The target is the head decoration protein from Gammaproteobacteria.

Target sequence: MAGMTVKPHPNPAALLSGDFPRRFMTITVAAGQVQPAGAVMGEVTADEKYILSASAAEDGSATPSVILWEGVDATDGDVEAEALICGDVRGDKLTLGTGHTVASVRKALRHVSLFVR

Starting nanobody (VHH), numbered sequentially like the target: QVQLVESGGGLVQAGGSLRLSCAASGSISKNYVRGWYRQAPGKQRELVATISSDGKIKYADSVKGRFTISRDNAKNTVYLQMNSLKPEDTAVYYCRHLNYLSDGSYTYWGQGTQVTVSS

A model of the two together, with the target as the first chain:
Amino acid sequence: MAGMTVKPHPNPAALLSGDFPRRFMTITVAAGQVQPAGAVMGEVTADEKYILSASAAEDGSATPSVILWEGVDATDGDVEAEALICGDVRGDKLTLGTGHTVASVRKALRHVSLFVR
Amino acid sequence: QVQLVESGGGLVQAGGSLRLSCAASGSISKNYVRGWYRQAPGKQRELVATISSDGKIKYADSVKGRFTISRDNAKNTVYLQMNSLKPEDTAVYYCRHLNYLSDGSYTYWGQGTQVTVSS
């Protein structure tokens, strides 16, 4: 197995807020990423893999699009992981990349039906 | 640091072919994506074709079937074979190399090479 998944958030429901319908998808997290559940990820357009969204990124991942449902350790290779693509989440439970704030990701994620509260 | 040397651009008549090369040197990561982007005057730079270190290939819809990306790992060089060229393909073509590292990704751009397709 290339890479490994770190232990999920001790209580995944603690990430959630409210009862908005939830949708998930499997994403490929690029090798080298070590991220907890609640990490706000963006897609690299060149290969469609996900890394932590940093606002200054020039690879497409500066735009937040999904939130990790489970922790990921991709040190040794790409890891497939579940990510939330629709639902309500607590802003104080998110892990943000450099240059993002709860306000900036709330604005960006609203467009994909991820509502940060 | 990564340095990129592009070659193969030029002037060609519509229907013709060109082959672009992008040789990379320096601190090449184990996990990377390399390819070409292009920018026509007054337009945004757009993805043309990419190949990742694991062999995954992506093409823009406008070039599928006409352009082929490939690589020679021994020379650390990526090639773009451009066939059936159209005037709409006229642009500066930039090699782009993206290293995946533990703290994110780093992008490097070549100087660009002009491709001009006359009608």

All structures and effects on binding described here were predicted by computer, not measured.

## Trial 1: V33A/S102R

V33A/S102R was predicted to weaken binding, though with some doubt. The pair shortened the nanobody's Val33 in CDR1 and put a long, positive side chain in place of Ser102 in CDR3. Neither the starting design nor the variant could be placed reliably on the target, so contacts offered no explanation. The starting design remained the current lead.

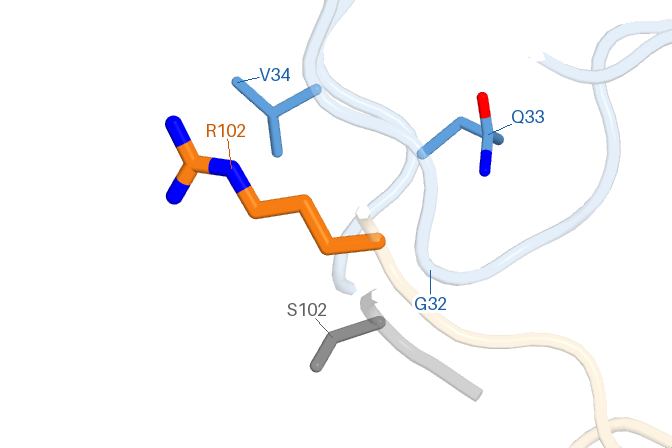
S102R near target Gly32, Gln33 and Val34, with the old side chain in gray, the new one in orange and target residues in blue. Only one of the repeated predictions is pictured each time, with dashes for its possible hydrogen bonds; some don't hold up in repeat predictions, and the text doesn't count them.

## Trial 2: Y100F/G104L

Y100F/G104L was predicted to be damaging and was dropped. In CDR3, Tyr100 lost its hydroxyl and flexible Gly104 became a bulky leucine. With the binding mode uncertain before and after, the cause was unclear.

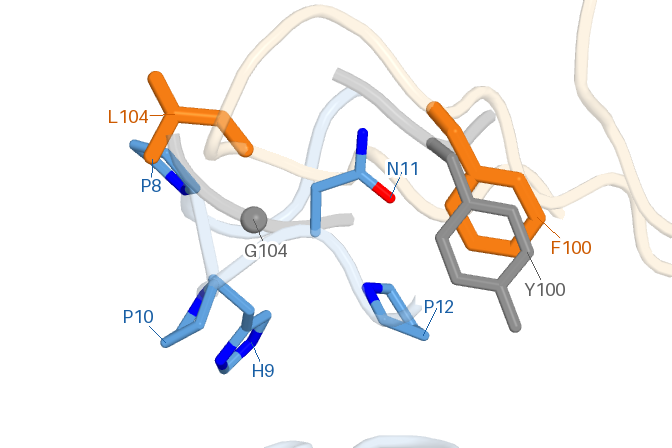
Y100F/G104L near target Pro8, His9, Pro10, Asn11 and Pro12, with the old binder laid onto the new pose.

## Trial 3: Y100F/L101Y

For Y100F/L101Y, the prediction was weaker binding than the current lead. The same hydroxyl was removed, while the neighbouring Leu101 became aromatic. Again there was no dependable interface to interpret, and neither mutation was kept.

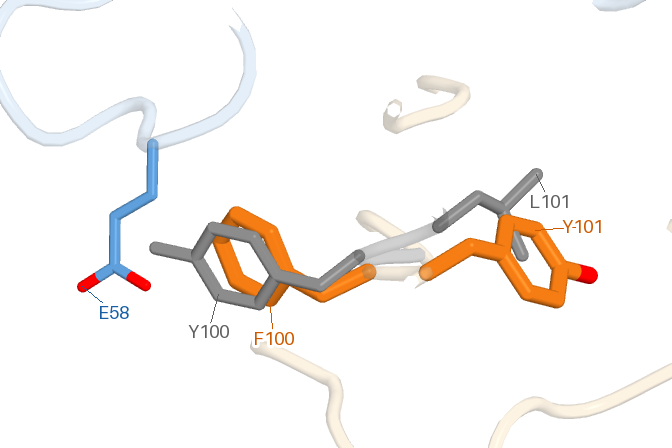
Y100F/L101Y near target Glu58, with the old binder laid onto the new pose.

## Trial 4: R96M/Y100F

R96M/Y100F was predicted to weaken binding, leaving the current lead unchanged. Methionine removed a positive charge at the base of CDR3, and the nanobody's placement stayed unresolved. Every pair containing Y100F had fared worse, which hinted that the hydroxyl mattered, although that mutation was not tested alone.

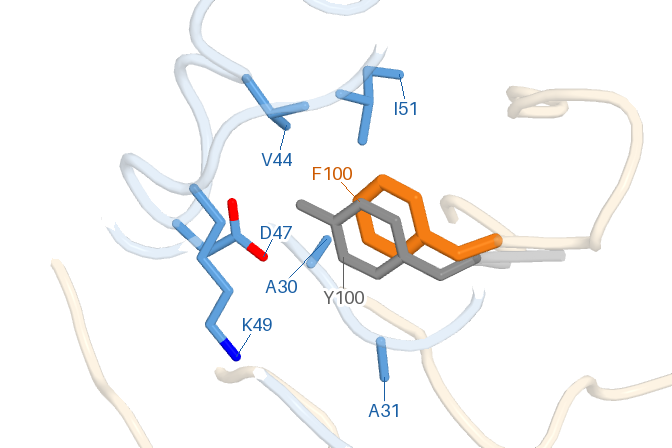
Y100F among target Ala30, Ala31, Val44, Asp47, Lys49 and Ile51.

## Trial 5: L98I/S102H

L98I/S102H was predicted to strengthen binding greatly and became the current lead. The nanobody now adopted a well-defined position, with its Ile98 grazing target Val44, Ala46 and Asp59, and its His102 making a backbone hydrogen bond to target Gln33. Isoleucine branches closer to the backbone than leucine and may have helped shape CDR3, but the gain could not be assigned to either mutation.

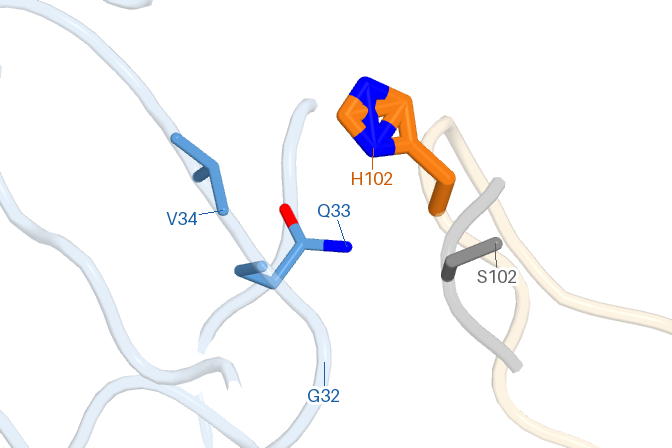
S102H beside target Gly32, Gln33 and Val34.

## Trial 6: V33I/H102I

V33I/H102I was predicted to be severely damaging and was discarded. In the current lead, Val33 rested against target Ala46 and Asp47, and His102 bonded to target Gln33; the variant had no reliable placement. An extra methyl group may have crowded binder position 33, or a branched hydrophobic residue may have suited position 102 poorly.

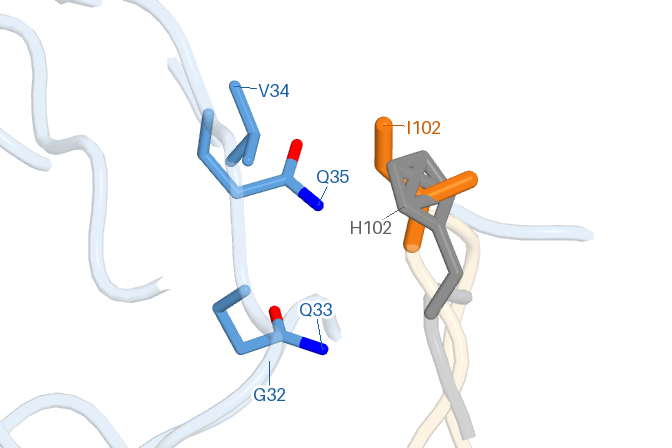
H102I beside target Gly32, Gln33, Val34 and Gln35.

## Trial 7: S52G/T107S

S52G/T107S was predicted to be advantageous, and both mutations were carried forward. In CDR2, Ser52 had hydrogen-bonded to target Asp47, whereas glycine made no lasting contact. In CDR3, Thr107 had brushed target Glu58 and Asp59, and serine brushed only Glu58.

Elsewhere, the binder's framework Leu47 settled against target Ala46, and binder Lys56 exchanged a hydrogen bond to the backbone of target Asp47 for a salt bridge with target Asp78. The smaller residues may have let the nanobody seat itself better, outweighing the lost hydrogen bonds.

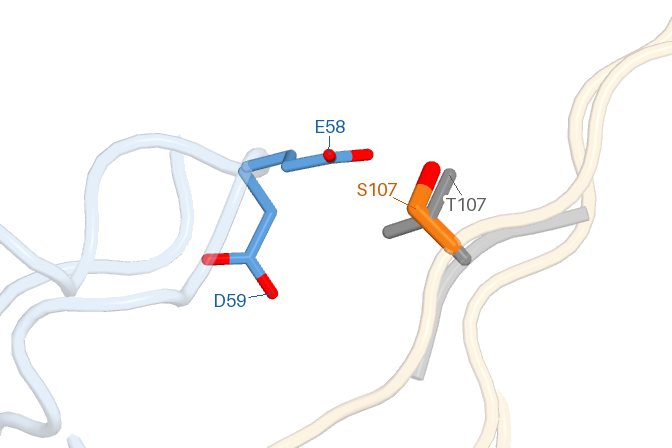
T107S next to target Glu58 and Asp59.

## Trial 8: H102R

On its own, H102R was predicted to strengthen binding, and it joined the current lead. Arginine kept the backbone hydrogen bond to target Gln33 and added another to target Gln35. No salt bridge appeared, so the benefit plausibly came from a better fit along this target loop rather than from charge pairing.

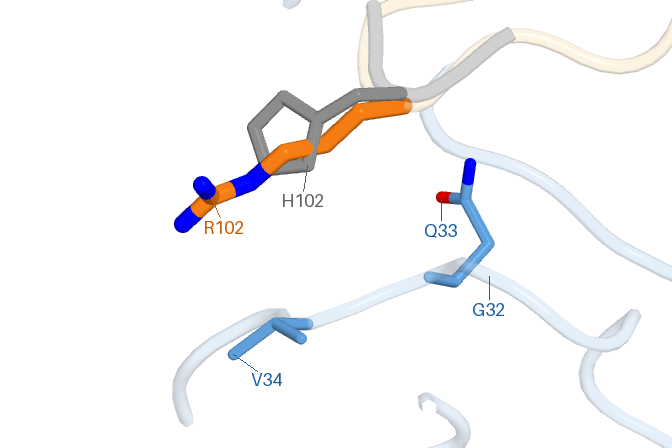
H102R beside target Gly32, Gln33 and Val34.

## Trial 9: N31E

N31E was predicted to weaken binding sharply and was not kept. Both asparagine and glutamate at this CDR1 position lay against target Ala31, so the contacts did not explain the loss. One possibility was that an added negative charge was unwelcome beside a nonpolar residue on a broadly acidic surface.

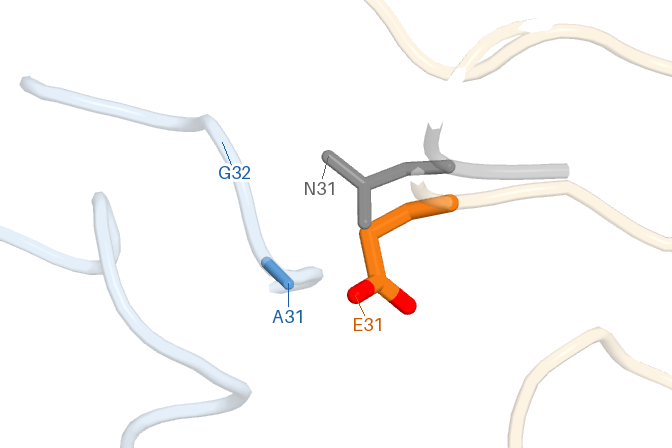
N31E next to target Ala31 and Gly32.

## Trial 10: S105R/S107F

The CDR3 pair S105R/S107F was predicted to be highly damaging. In the current lead, which was retained, Ser105 hydrogen-bonded to target Asp59 and Ser107 skimmed target Glu58. The variant lost its defined binding mode. Arginine might seem a natural partner for these acids, but one or both replacements may have been too large.

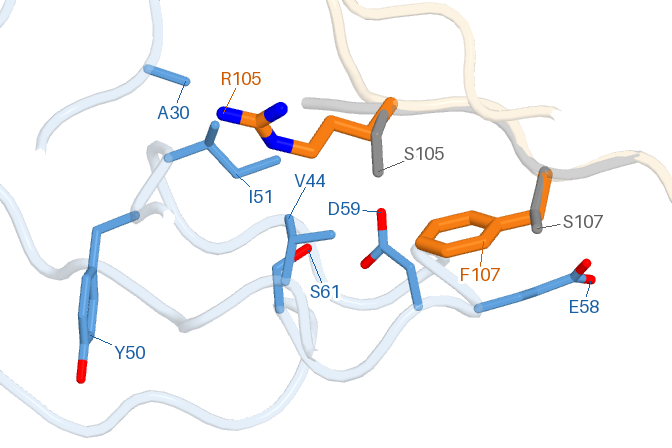
S105R/S107F near target Ile51, Glu58, Asp59 and Ser61, with the variant laid onto the earlier design's pose.

## Trial 11: R102G/S105F

With R102G/S105F, predicted binding weakened greatly, and the pair was rejected. Binder Arg102 had made backbone hydrogen bonds to target Gln33 and Gln35, and binder Ser105 had bonded to target Asp59, but the variant could not be positioned with confidence. Glycine may have loosened the loop, while phenylalanine offered bulk and no hydroxyl for the carboxylate.

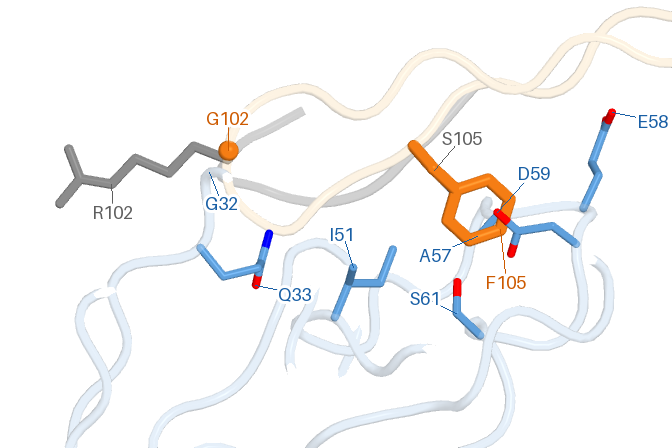
R102G/S105F near target Gly32, Gln33, Ile51 and Asp59, with the variant laid onto the earlier design's pose.

## Trial 12: I98L/R102S

I98L/R102S, which restored the starting residues at both positions, was predicted to be very damaging and was set aside. Leu98 actually met target Asp59 more fully than Ile98 had. Ser102, however, only grazed target Gly32, losing the backbone hydrogen bonds to target Gln33 and Gln35, and binder Leu101 lost its own to Gln33. Release of this target loop was a likely cause, though the mutations were not separated.

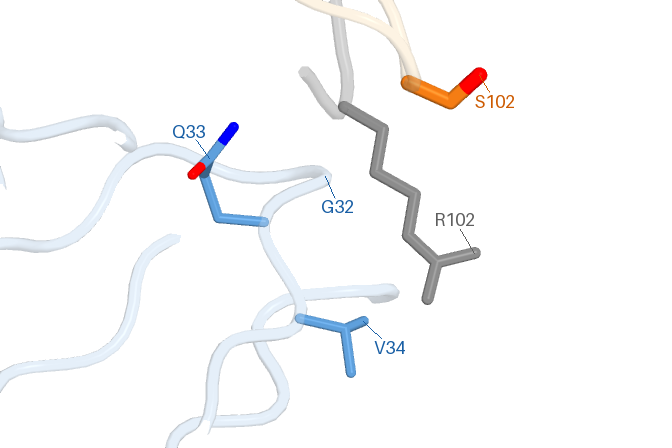
R102S beside target Gly32, Gln33 and Val34.

## Trial 13: R96K/L101T

R96K/L101T was predicted to strengthen binding and became the current lead. Lys96 kept arginine's hydrogen bond to the backbone of target Glu58 but no longer leaned on target Asp59. Thr101, smaller and more polar than leucine, preserved the backbone hydrogen bond to target Gln33.

The gains appeared elsewhere: binder Ile98 closed against target Asp59, and binder Asp103 hydrogen-bonded to target Gln35. Binder Lys56 regained its bond to the backbone of target Asp47, giving up both its salt bridge with target Asp78 and a repulsive approach to target Lys49. The advantage may have come from these scattered adjustments.

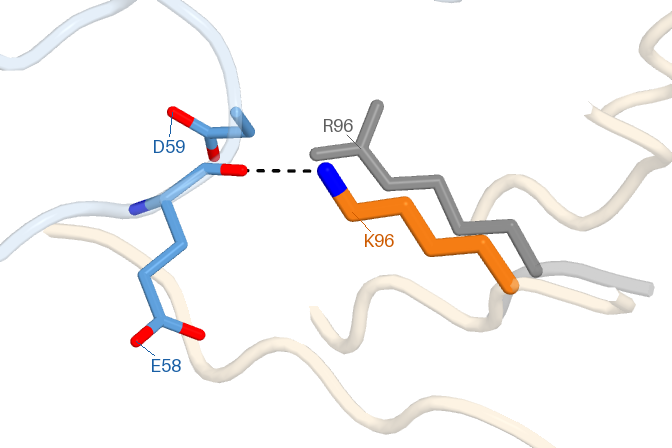
R96K next to target Glu58 and Asp59.

## Trial 14: Y100R

Y100R was predicted to weaken binding, so tyrosine stayed. Tyr100 had nestled among target Ala30, Val44, Asp47 and Ile51 and hydrogen-bonded to Asp47. Arginine kept the Ala30 contact and formed a salt bridge with Asp47, but lost the other packing and came near the positive target Lys49. Binder Lys56 also swung back from target Asp47 toward Lys49 and Asp78, and binder Asp103 lost its bond to target Gln35. A salt bridge apparently could not replace a ring in this partly hydrophobic site.

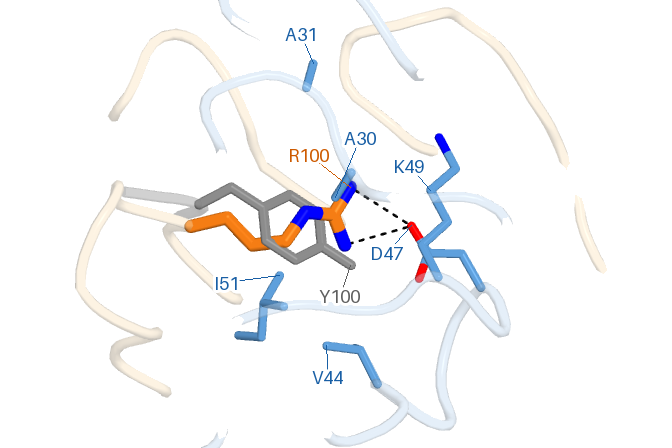
Y100R among target Ala30, Ala31, Val44, Asp47, Lys49 and Ile51.

## Trial 15: K56V/S105A

K56V/S105A was predicted to be damaging and was not adopted. Val56 had no stable contact where lysine had bonded to the backbone of target Asp47. Ala105 merely brushed target Ile51 and Asp59, without serine's hydrogen bond to the latter. Binder Ile98 also eased away from Asp59, and binder Thr101 and Arg102 lost their backbone bonds to target Gln33, suggesting that removing polar anchors had loosened the wider interface.

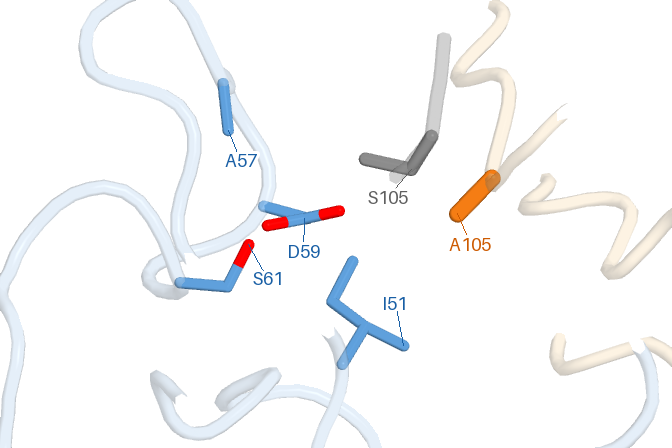
S105A near target Ile51, Ala57, Asp59 and Ser61.

## Trial 16: Y100E/G104S

For Y100E/G104S, the prediction was much weaker binding, and the current lead stood. The variant had no dependable placement. Glutamate would have brought a negative charge to the site where Tyr100 met target Asp47 and its hydrophobic neighbours. Gly104 had lightly touched target Gln33, Ile51 and Leu52, where even serine might have hindered the loop.

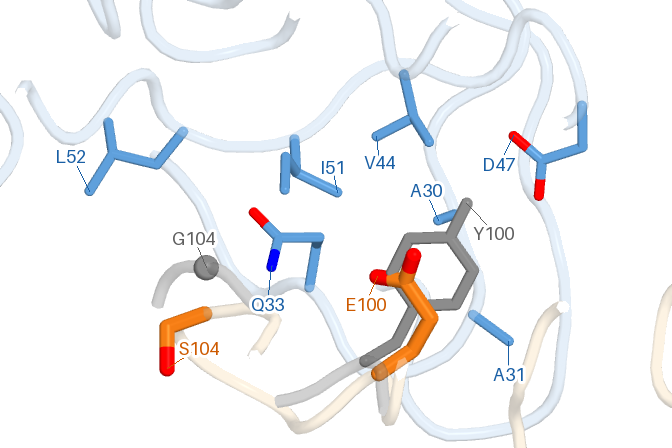
Y100E/G104S near target Gln33, Val44, Asp47, Ile51 and Leu52, with the variant laid onto the earlier design's pose.

## Trial 17: V33A/T101L

V33A/T101L was predicted to weaken binding greatly and was dropped. Leu101 retained the backbone hydrogen bond to target Gln33, but Ala33 only skimmed target Asp47, where valine had fitted against both Ala46 and Asp47. Binder Thr50 and Lys56 lost their bonds to the backbone of those same residues, and binder Tyr100 parted from target Ala30. Valine may have braced this region, although T101L could also have contributed.

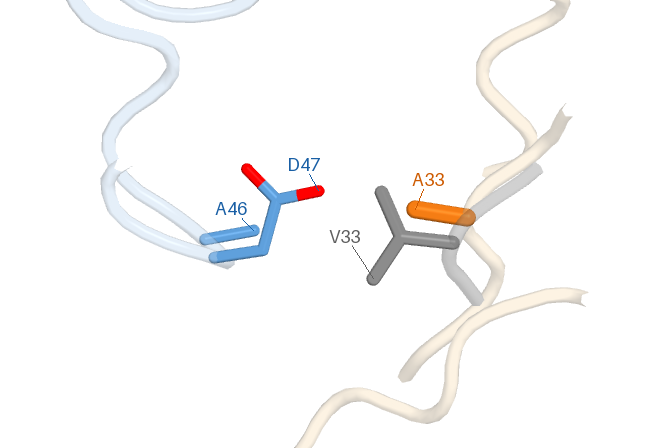
V33A next to target Ala46 and Asp47.

## Trial 18: N31V/S107R

N31V/S107R was predicted to be severely damaging, and neither mutation was kept. Binder Asn31 had rested on target Ala31, and binder Ser107 had lightly contacted target Glu58 and Asp59. The variant's position was too uncertain to show which change was responsible, but adding a positive charge near the acidic loop was evidently no guarantee of a gain.

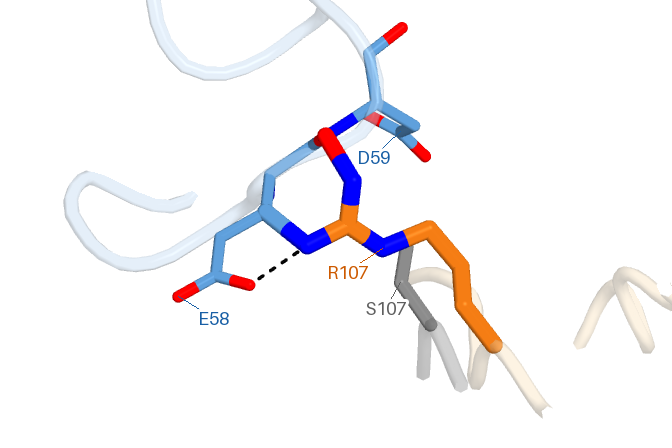
S107R next to target Glu58 and Asp59.

## The final design

The best design came from trial 13. It carried S52G/R96K/L98I/L101T/S102R/T107S and was predicted to bind far more strongly than the starting nanobody, through a confidently modelled interface.

Final sequence: QVQLVESGGGLVQAGGSLRLSCAASGSISKNYVRGWYRQAPGKQRELVATIGSDGKIKYADSVKGRFTISRDNAKNTVYLQMNSLKPEDTAVYYCKHINYTRDGSYSYWGQGTQVTVSS

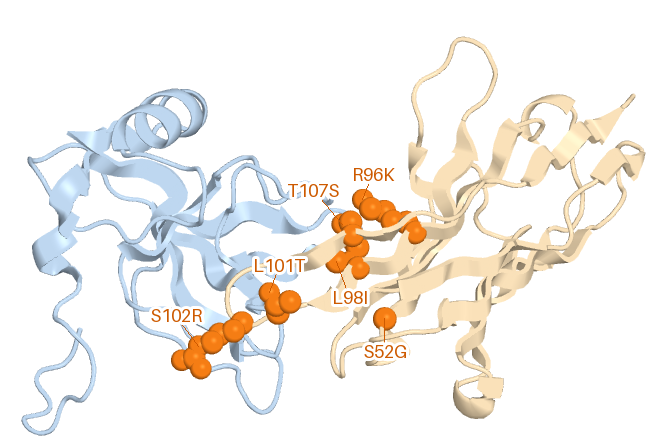
The final complex, with the target in pale blue, the binder in pale orange and side chains that differ from the start as orange spheres.

The predictions favored an interface built around binder Tyr100, whose ring and hydroxyl suited target Ala30, Val44, Ile51 and Asp47. Beside it, binder Thr101, Arg102 and Asp103 hydrogen-bonded along the target's Gln33 to Gln35 loop, with arginine preferred over histidine and also resting on target Val34. The target's acidic Glu58 and Asp59 were met by binder Lys96, Ile98 and Ser105: a positive hydrogen-bond donor, a branched hydrophobe and a small hydroxyl.

Around target Ala46 and Asp47, the favored binder offered aliphatic packing from Val33 and Leu47, and hydrogen bonds to the target backbone from Thr50 and Lys56. Binder Asp54 and Lys58, which were never varied, formed salt bridges with target Lys49 and Glu48, respectively.

The clearest changes to avoid were glutamate at binder position 31 and arginine at 100. On the less direct evidence of paired mutations, the predictions also disfavored other replacements of Tyr100, resizing Val33, enlarging Gly104, giving up Lys56, Arg102 or Ser105, and placing bulky residues at 107.